Biochemist: What is the target, and where does the binder sit?

Structural biologist: It is a CYTH domain-containing protein from a Thorarchaeota archaeon. The site spans a short helix and neighbouring strands and loops. All structures and binding effects here are computed, not measured.

Biochemist: The target sequence is: MAKEIERKFLIKNDTWRKSALLKKVNIKQAYISKNVLHQVRVRVMDSEATLTIKGPRTGPKGLTRDEFEYTIPIKDGVELTKMSVSPVISKTRYYVRDAIQQVWEVDVYKGINRGLVVAEIELADEKQGVKKPAWIGKEVTHDKRYTNTYIAEHKVPKR

The starting 91-residue minibinder is: MSLKNVKLTEKEFEILAEAIKELLQKKLKDKGVNVDVDEMKVFVSKYEGGDYDPDIESDNEEIYDKAEKILENLSMEEVKELFEYAKRKRQ

Modelled complex:
């Protein structure tokens, strides 16, 4: 079990691609069950699969979620994606390092939201400040349209 | 001079991306797919380990899928020519 603390942003422009690339992962992501209290998610990442259960957002700024994540056999991951209650998300996640050594997870979506790019940054503490590179746009941390569960089923503003 | 040890300036990255785009447009045209100037963008990222990662963006899924396959199948000779072009074109 771990706590996930993150902030989420849209991208102002494509200069994030000039940042140092640490890692690039192709992701197929399916929700087996989802409601306001819990999400059950499977993720196939190249040759690895995980099963994740996430609780509701908590904490002073609503940034924290309980997360239980388990590595599962890749064959089970692939089969579990077929049980998705919504369309499967396809995206590429880039791990990039900015000039002050912050690591960003930049997700480039495919499918119905092709053109959408969302940057996330993990925080050690909800009070941790974030220095925003010039390519970071509007913060969407609390905008439900930019949750993966919503993105799976709806076109969202890509701006 | 080794490809792993090639350091490209920001301008040379842009030249490389454009050269890749032009090569992909030519190969797509040879397959009967015409790509308008703004239908496809090519970007190049650099891994911290020194390798380069080209990426394609297009709102047209057919163009994207076909261009990705072409990119994955470029020969080492073609890759070397693209890098050499980018370095020399800056001068």
């Amino acid at each position: 079990m771990a706590k996930e603390i993150e902030r989420k942003f849209l991208i102002k422009n494509d200069t994030w691609r000039k940042s140092a690339l640490l890692k690039k992962v192709n992701i197929k992501q399916a929700y087996i069950s989802k409601n306001v209290l819990h999400q059950v998610r499977v993720r196939v990442m190249d040759s690895e699969a995980t099963l994740t259960i996430k609780g509701p957002r908590t904490g002073p700024k609503g940034l924290t979620r309980d997360e239980f994540e388990y590595t599962i056999p890749i064959k089970d991951g692939v089969e579990l994606t077929k049980m998705s209650v919504s369309p499967v998300i396809s995206k590429t996640r880039y791990y990039v390092r900015d000039a002050i050594q912050q690591v960003w997870e930049v997700d480039v979506y495919k499918g119905i939201n092709r053109g959408l790019v969302v940057a996330e940054i993990e925080l050690a503490d909800e009070k941790q400040g974030v220095k925003k590179p010039a390519w970071i746009g509007k913060e969407v941390t609390h905008d439900k349209r930019y949750t993966n569960t919503y993105i799976a089923e709806h076109k969202v503003p890509k701006r | 001079m080794s490809l792993k040890n090639v350091k490209l300036t920001e301008k040379e990255f842009e030249i490389l991306a454009e050269a890749i785009k032009e090569l992909l447009q030519k190969k797509l045209k040879d397959k009967g797919v015409n790509v308008d100037v703004d239908e496809m963008k090519v970007f190049v990222s650099k891994y911290e380990g020194g390798d380069y990662d080209p990426d394609i963006e297009s709102d047209n899924e057919e163009i994207y899928d076909k261009a990705e396959k072409i990119l994955e199948n470029l020969s080492m000779e073609e890759v070397k020519e693209l890098f050499e072009y980018a370095k020399r074109k800056r001068q």

How do they meet?

Structural biologist: The binder's first strand pairs with the backbone of target Leu21, while its second offers acidic side chains to target Arg17 and Lys24. We compare each variant with the reference, the best design so far.

Biochemist: Binder Asp55 forms salt bridges with target Arg17 and Lys24, and hydrogen-bonds to and packs against Tyr94. Is glutamate in its place favourable?

Structural biologist: Unfavourable, by prediction, and no reliable pose emerges. The charge is unchanged, so the extra length may misplace the carboxylate.

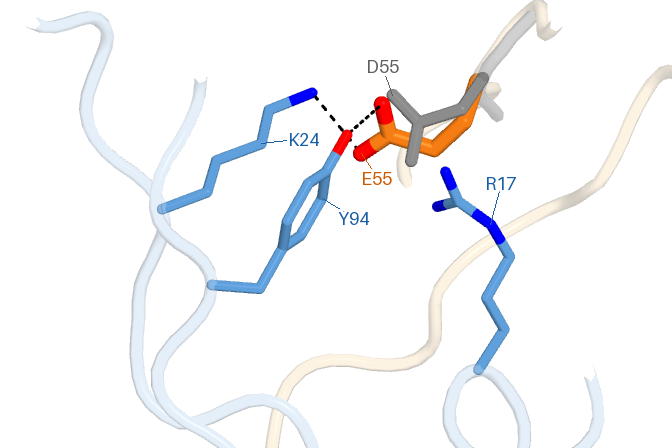
Glutamate (orange) in place of binder Asp55 (gray), with target Arg17, Lys24 and Tyr94 (blue). Each close-up shows one of several predicted models, with close polar atoms joined by dashes; the text follows the consensus of the predictions, so the two can differ.

Biochemist: Does valine in place of that same Asp55 improve affinity?

Structural biologist: No, predicted affinity drops, again without a dependable pose. Valine can form neither the salt bridges nor the hydrogen bond.

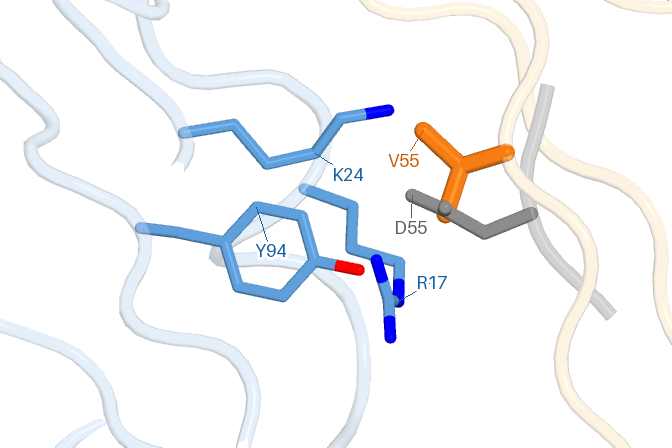
Valine in place of Asp55, with target Arg17, Lys24 and Tyr94.

Biochemist: Binder Phe43 rests against target Asp14 and Arg17. Is alanine there an upgrade?

Structural biologist: No, a predicted downgrade, with the pose uncertain. A methyl group probably cannot cover the surface the ring does.

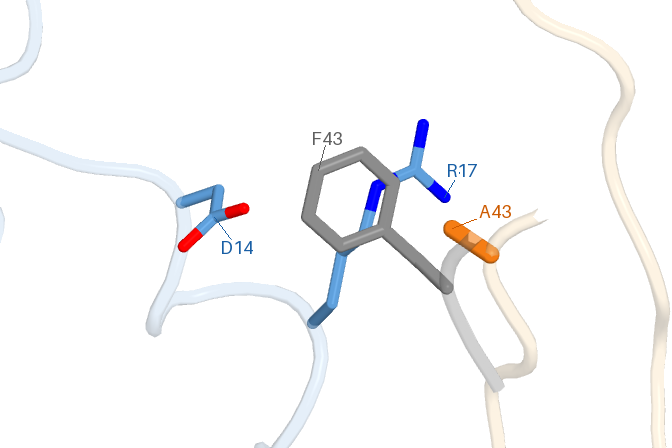
Alanine in place of Phe43, with target Asp14 and Arg17.

Biochemist: The binder's loop residue Glu48 packs against target Ala20, Leu22 and Arg97, salt-bridges that arginine, and pairs with Leu21's backbone. How does glutamine fare?

Structural biologist: It is computed to be unfavourable, and the binder finds no convincing position. Glutamine has nearly the same shape, which suggests the charge matters.

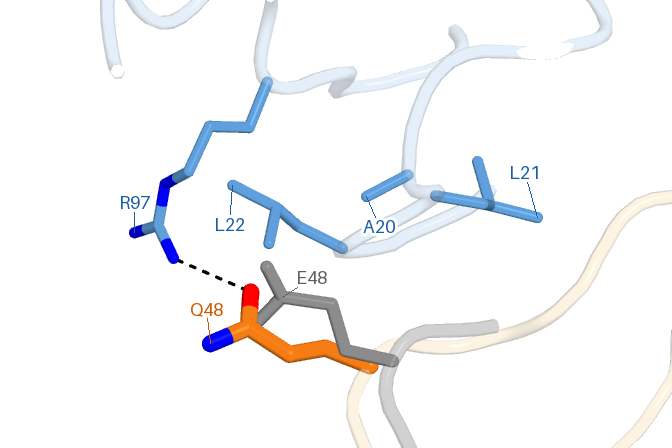
Glutamine in place of Glu48, with target Ala20, Leu21, Leu22 and Arg97.

Biochemist: On the first strand, Ser45 hydrogen-bonds to target Arg17's backbone and touches Leu21. Does methionine in its place improve affinity?

Structural biologist: Yes, predicted affinity improves, and this becomes the reference. Methionine gives up the hydrogen bond but packs against target Trp16, Arg17, Leu21 and Tyr94. Its flexible, nonpolar chain seems to fill a hollow that serine leaves open.

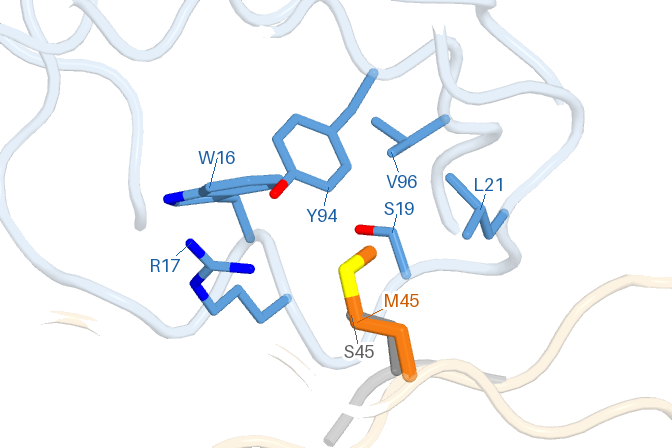
Methionine in place of Ser45, with target Trp16, Arg17, Leu21 and Tyr94.

Biochemist: Binder Glu48 still contacts target Ala20, Leu21, Leu22 and Arg97. Is phenylalanine there an upgrade?

Structural biologist: No, a large predicted downgrade, with no trustworthy pose. The ring removes the charge facing Arg97 and may also fit poorly.

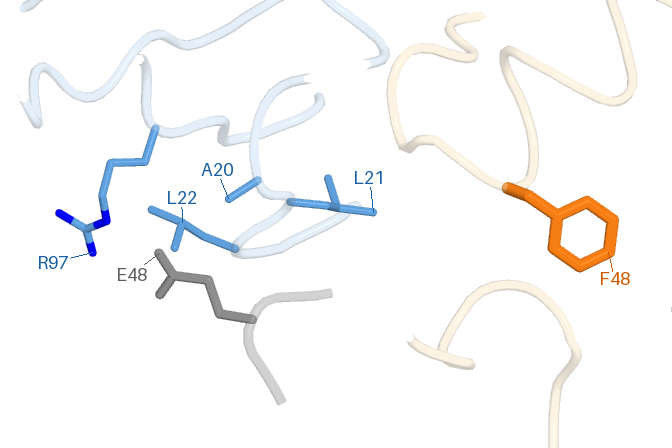
Phenylalanine in place of Glu48, overlaid on the reference pose, with target Ala20, Leu21, Leu22 and Arg97.

Biochemist: Binder Leu3, in a loop, has no lasting target contact. Is isoleucine in its place favourable or unfavourable?

Structural biologist: Neither; it looks neutral in the prediction, so the reference stays. Isoleucine makes no lasting contact either.

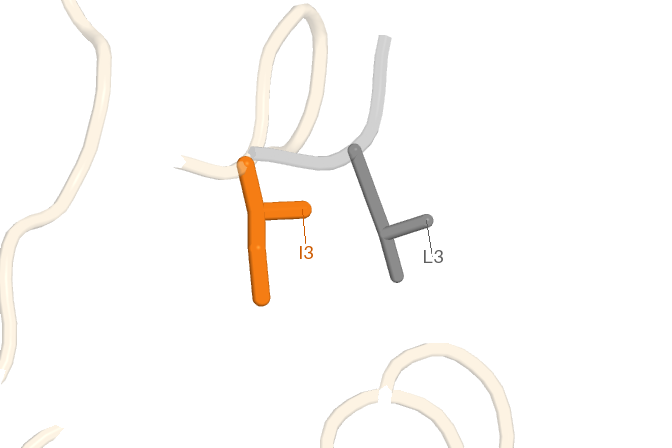
Isoleucine in place of Leu3, with no target residue close enough to show.

Biochemist: Take leucine in place of Pro54, valine for Ile56, glutamate for Asp59 and lysine for Met76. Pro54 grazes target Lys24, Asp59 grazes Arg114, and the others make no steady contact. Does affinity improve?

Structural biologist: Yes, modelled affinity improves, and all four enter the reference. Glu59 brushes target Arg114 and Gly115, while the rest have no steady contact. That hardly explains the gain, and no single substitution can take the credit.

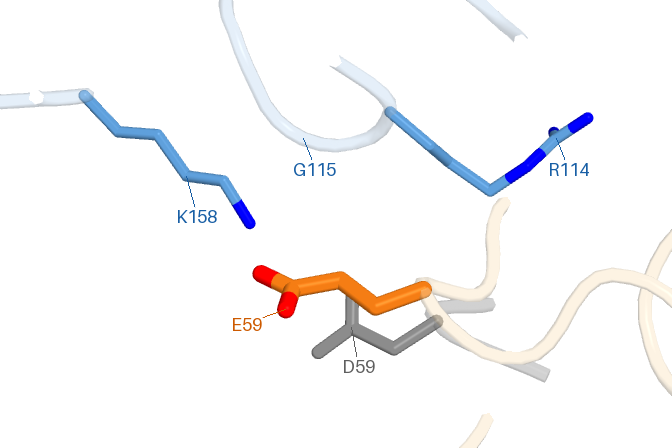
Glutamate in place of Asp59, with target Arg114, Gly115 and Lys158.

Biochemist: What about glutamine for Val44, glutamate for Tyr47, isoleucine for Glu48 and aspartate for Tyr64? Val44 skims target Arg17, Tyr47 lies against Leu21 and Leu22, Glu48 bridges to Arg97, and Tyr64 packs on Lys110 and Arg114. An upgrade?

Structural biologist: No, a large predicted downgrade. Glu47 loses target Leu22, Ile48 loses Arg97, and Asp64 trades its packing for a salt bridge with Arg114. Binder Ser58, Glu59 and Glu61 gain contacts, evidently without compensating. Losing the charge at 48 fits the earlier variants, but the blame may be shared.

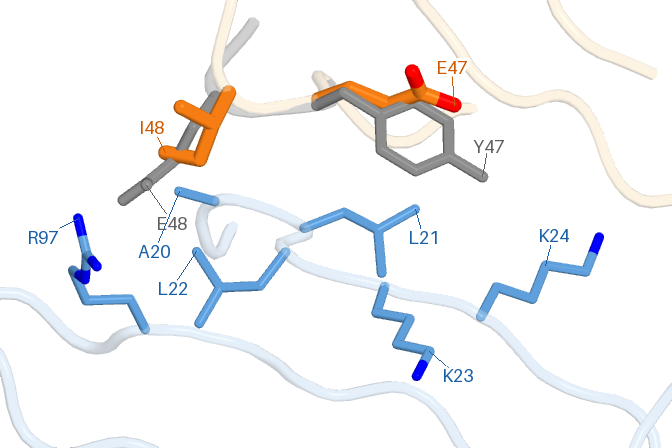
Isoleucine in place of Glu48 and glutamate in place of Tyr47, with target Ala20, Leu21, Leu22 and Arg97.

Biochemist: Glu61, on the binder's second helix, only just reaches target Arg114. Is leucine there favourable?

Structural biologist: Unfavourable, the prediction says, although binder Glu68 gains a salt bridge to target Lys110. Leucine also just reaches Arg114, so contacts explain little; an acid may simply suit these basic surroundings.

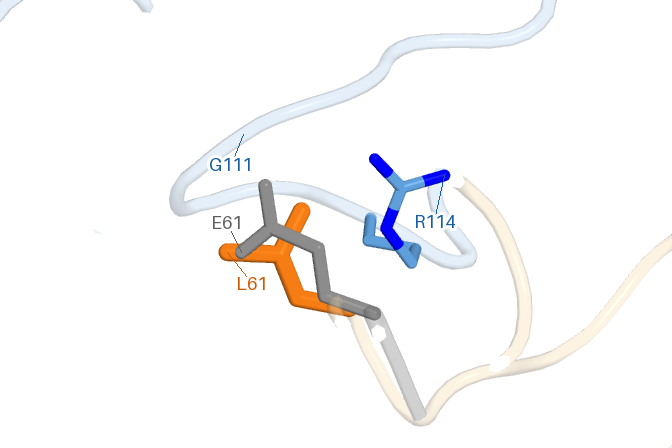
Leucine in place of Glu61, with target Gly111 and Arg114.

Biochemist: Does leucine in place of Phe43, the ring against target Asp14 and Arg17, improve affinity?

Structural biologist: No, predicted affinity drops. Leucine keeps Arg17 but loses Asp14. Binder Asp55 and Glu57 also lose their salt bridges to Arg17, and Asp55 its packing on Tyr94. Perhaps the ring holds the arginine in position for those acids.

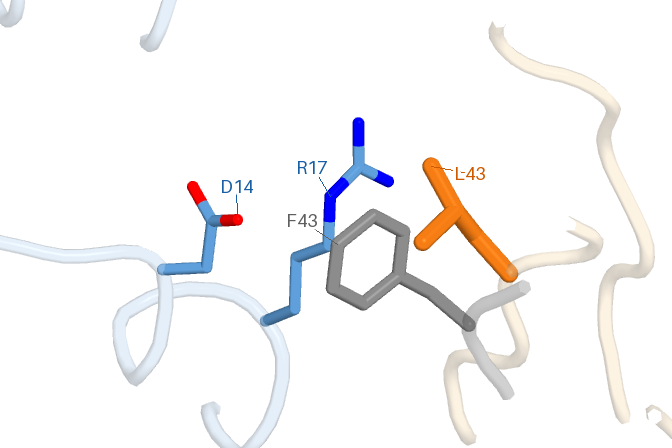
Leucine in place of Phe43, with target Asp14 and Arg17.

Biochemist: Consider aspartate for Lys46, glycine for Asp55, proline for Glu61 and histidine for Tyr64. Lys46 pairs with target Leu21's backbone, Asp55 engages Arg17, Lys24 and Tyr94, Glu61 grazes Arg114, and Tyr64 packs on Lys110 and Arg114. An upgrade?

Structural biologist: No, a computed downgrade. The backbone pairing survives, His64 hydrogen-bonds to target Arg114, and binder Glu68 bridges to Lys110, but Gly55 holds on to nothing. That is a plausible cause, though not isolated here.

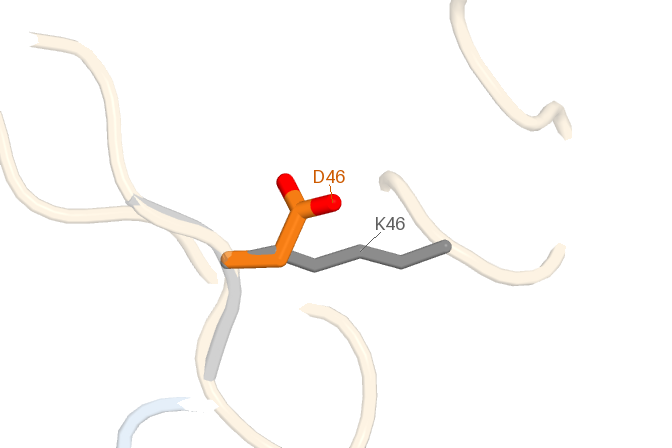
Aspartate in place of Lys46, with no target residue near enough to draw.

Biochemist: Now leucine for Glu14, phenylalanine for Tyr47, aspartate for Glu48 and aspartate for Asn60. Binder Glu14 skims target Lys18, Tyr47 covers Leu21 and Leu22, Glu48 contacts Ala20, Leu21, Leu22 and Arg97, and Asn60 has no steady partner. Favourable?

Structural biologist: Unfavourable, as modelled. Asp48 keeps the salt bridge and backbone bond but sheds its packing, and Phe47 loses target Leu22. Leu14 drops contact, while Asp60 grazes Arg114. Charge alone may not suffice at 48, though the other substitutions cloud that reading.

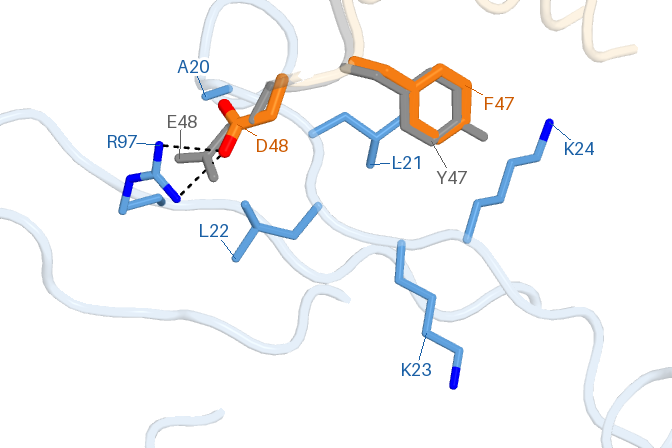
Aspartate in place of Glu48 and phenylalanine in place of Tyr47, with target Ala20, Leu21, Leu22 and Arg97.

Biochemist: Binder Met45 sits among target Trp16, Arg17, Leu21 and Tyr94. Does tryptophan there improve affinity?

Structural biologist: No, predicted affinity drops sharply. Tryptophan touches the same residues plus Val96, so lost contacts are not the explanation. The rigid ring may be too bulky for the hollow.

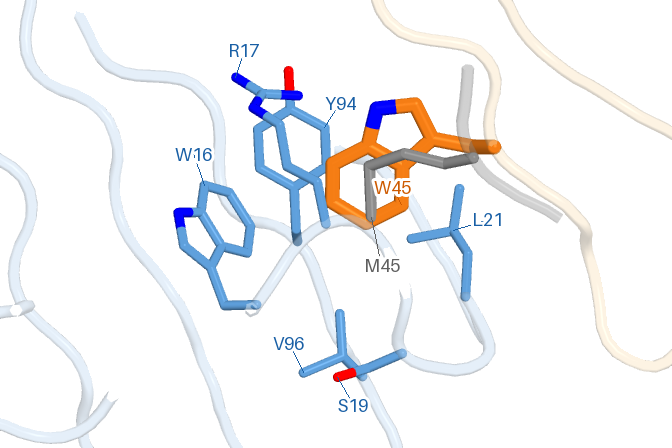
Tryptophan in place of Met45, with target Trp16, Arg17, Leu21, Tyr94 and Val96.

Biochemist: Is tryptophan in place of Tyr64, the helix residue against target Lys110 and Arg114, an upgrade?

Structural biologist: Yes, a predicted upgrade, and the new reference. Tryptophan keeps both partners and reaches target Val108. Binder Glu59 gains a backbone hydrogen bond to Arg114, and Glu68 a salt bridge to Lys110. Those extras also appear in losing variants, so the broader ring's packing is the likelier reason.

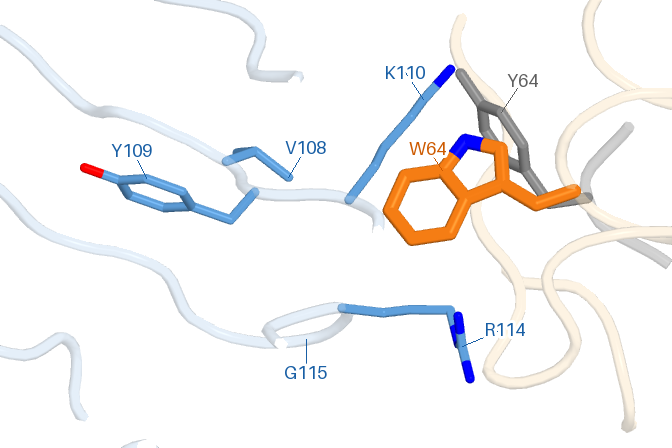
Tryptophan in place of Tyr64, with target Val108, Lys110 and Arg114.

Biochemist: Is glutamate favourable in place of Met45, which packs against target Trp16, Arg17, Leu21 and Tyr94?

Structural biologist: Strongly unfavourable, by prediction. Glutamate forms a salt bridge with Arg17 but loses that packing, and binder Asp53 stops packing on target Leu21 and Lys24. A charge apparently cannot replace nonpolar filling here.

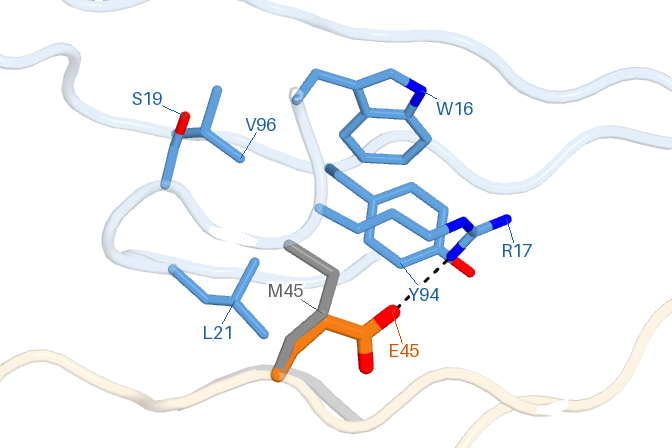
Glutamate in place of Met45, with target Trp16, Arg17, Leu21 and Tyr94.

Biochemist: Which design is best overall?

Structural biologist: The one carrying Met45, Leu54, Val56, Glu59, Trp64 and Lys76. It is predicted to bind far better than the start, with a confidently modelled interface.

Its sequence is: MSLKNVKLTEKEFEILAEAIKELLQKKLKDKGVNVDVDEMKVFVMKYEGGDYDLDVESENEEIWDKAEKILENLSKEEVKELFEYAKRKRQ

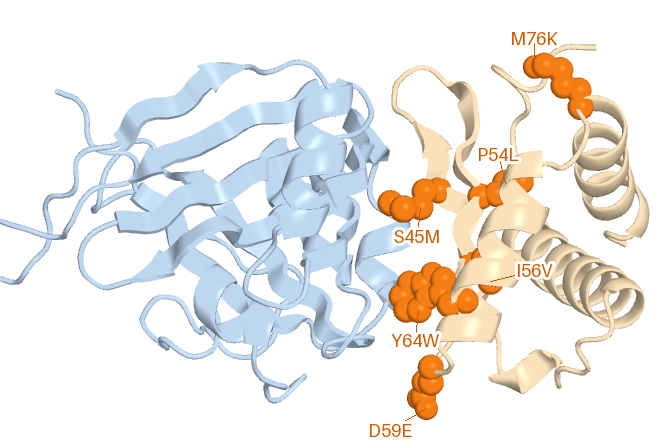
The final complex, with the target pale blue, the binder pale orange and substituted side chains as orange spheres.

Biochemist: So what does this target want from a binder?

Structural biologist: The predictions favour backbone pairing with target Leu21 through binder positions 46 and 48, supported by well-fitted side chains. Position 45 suits flexible, nonpolar methionine, while 43 suits phenylalanine against target Arg17, and 64 tryptophan against Val108, Lys110 and Arg114.

Around these, they favour acids facing the target's basic residues: aspartate at 55 for Arg17 and Lys24, and glutamate at 48 for Arg97 and at 61 near Arg114. They argue against neutralising those acids, lengthening 55, shrinking 43, or putting a bulky ring or negative charge at 45.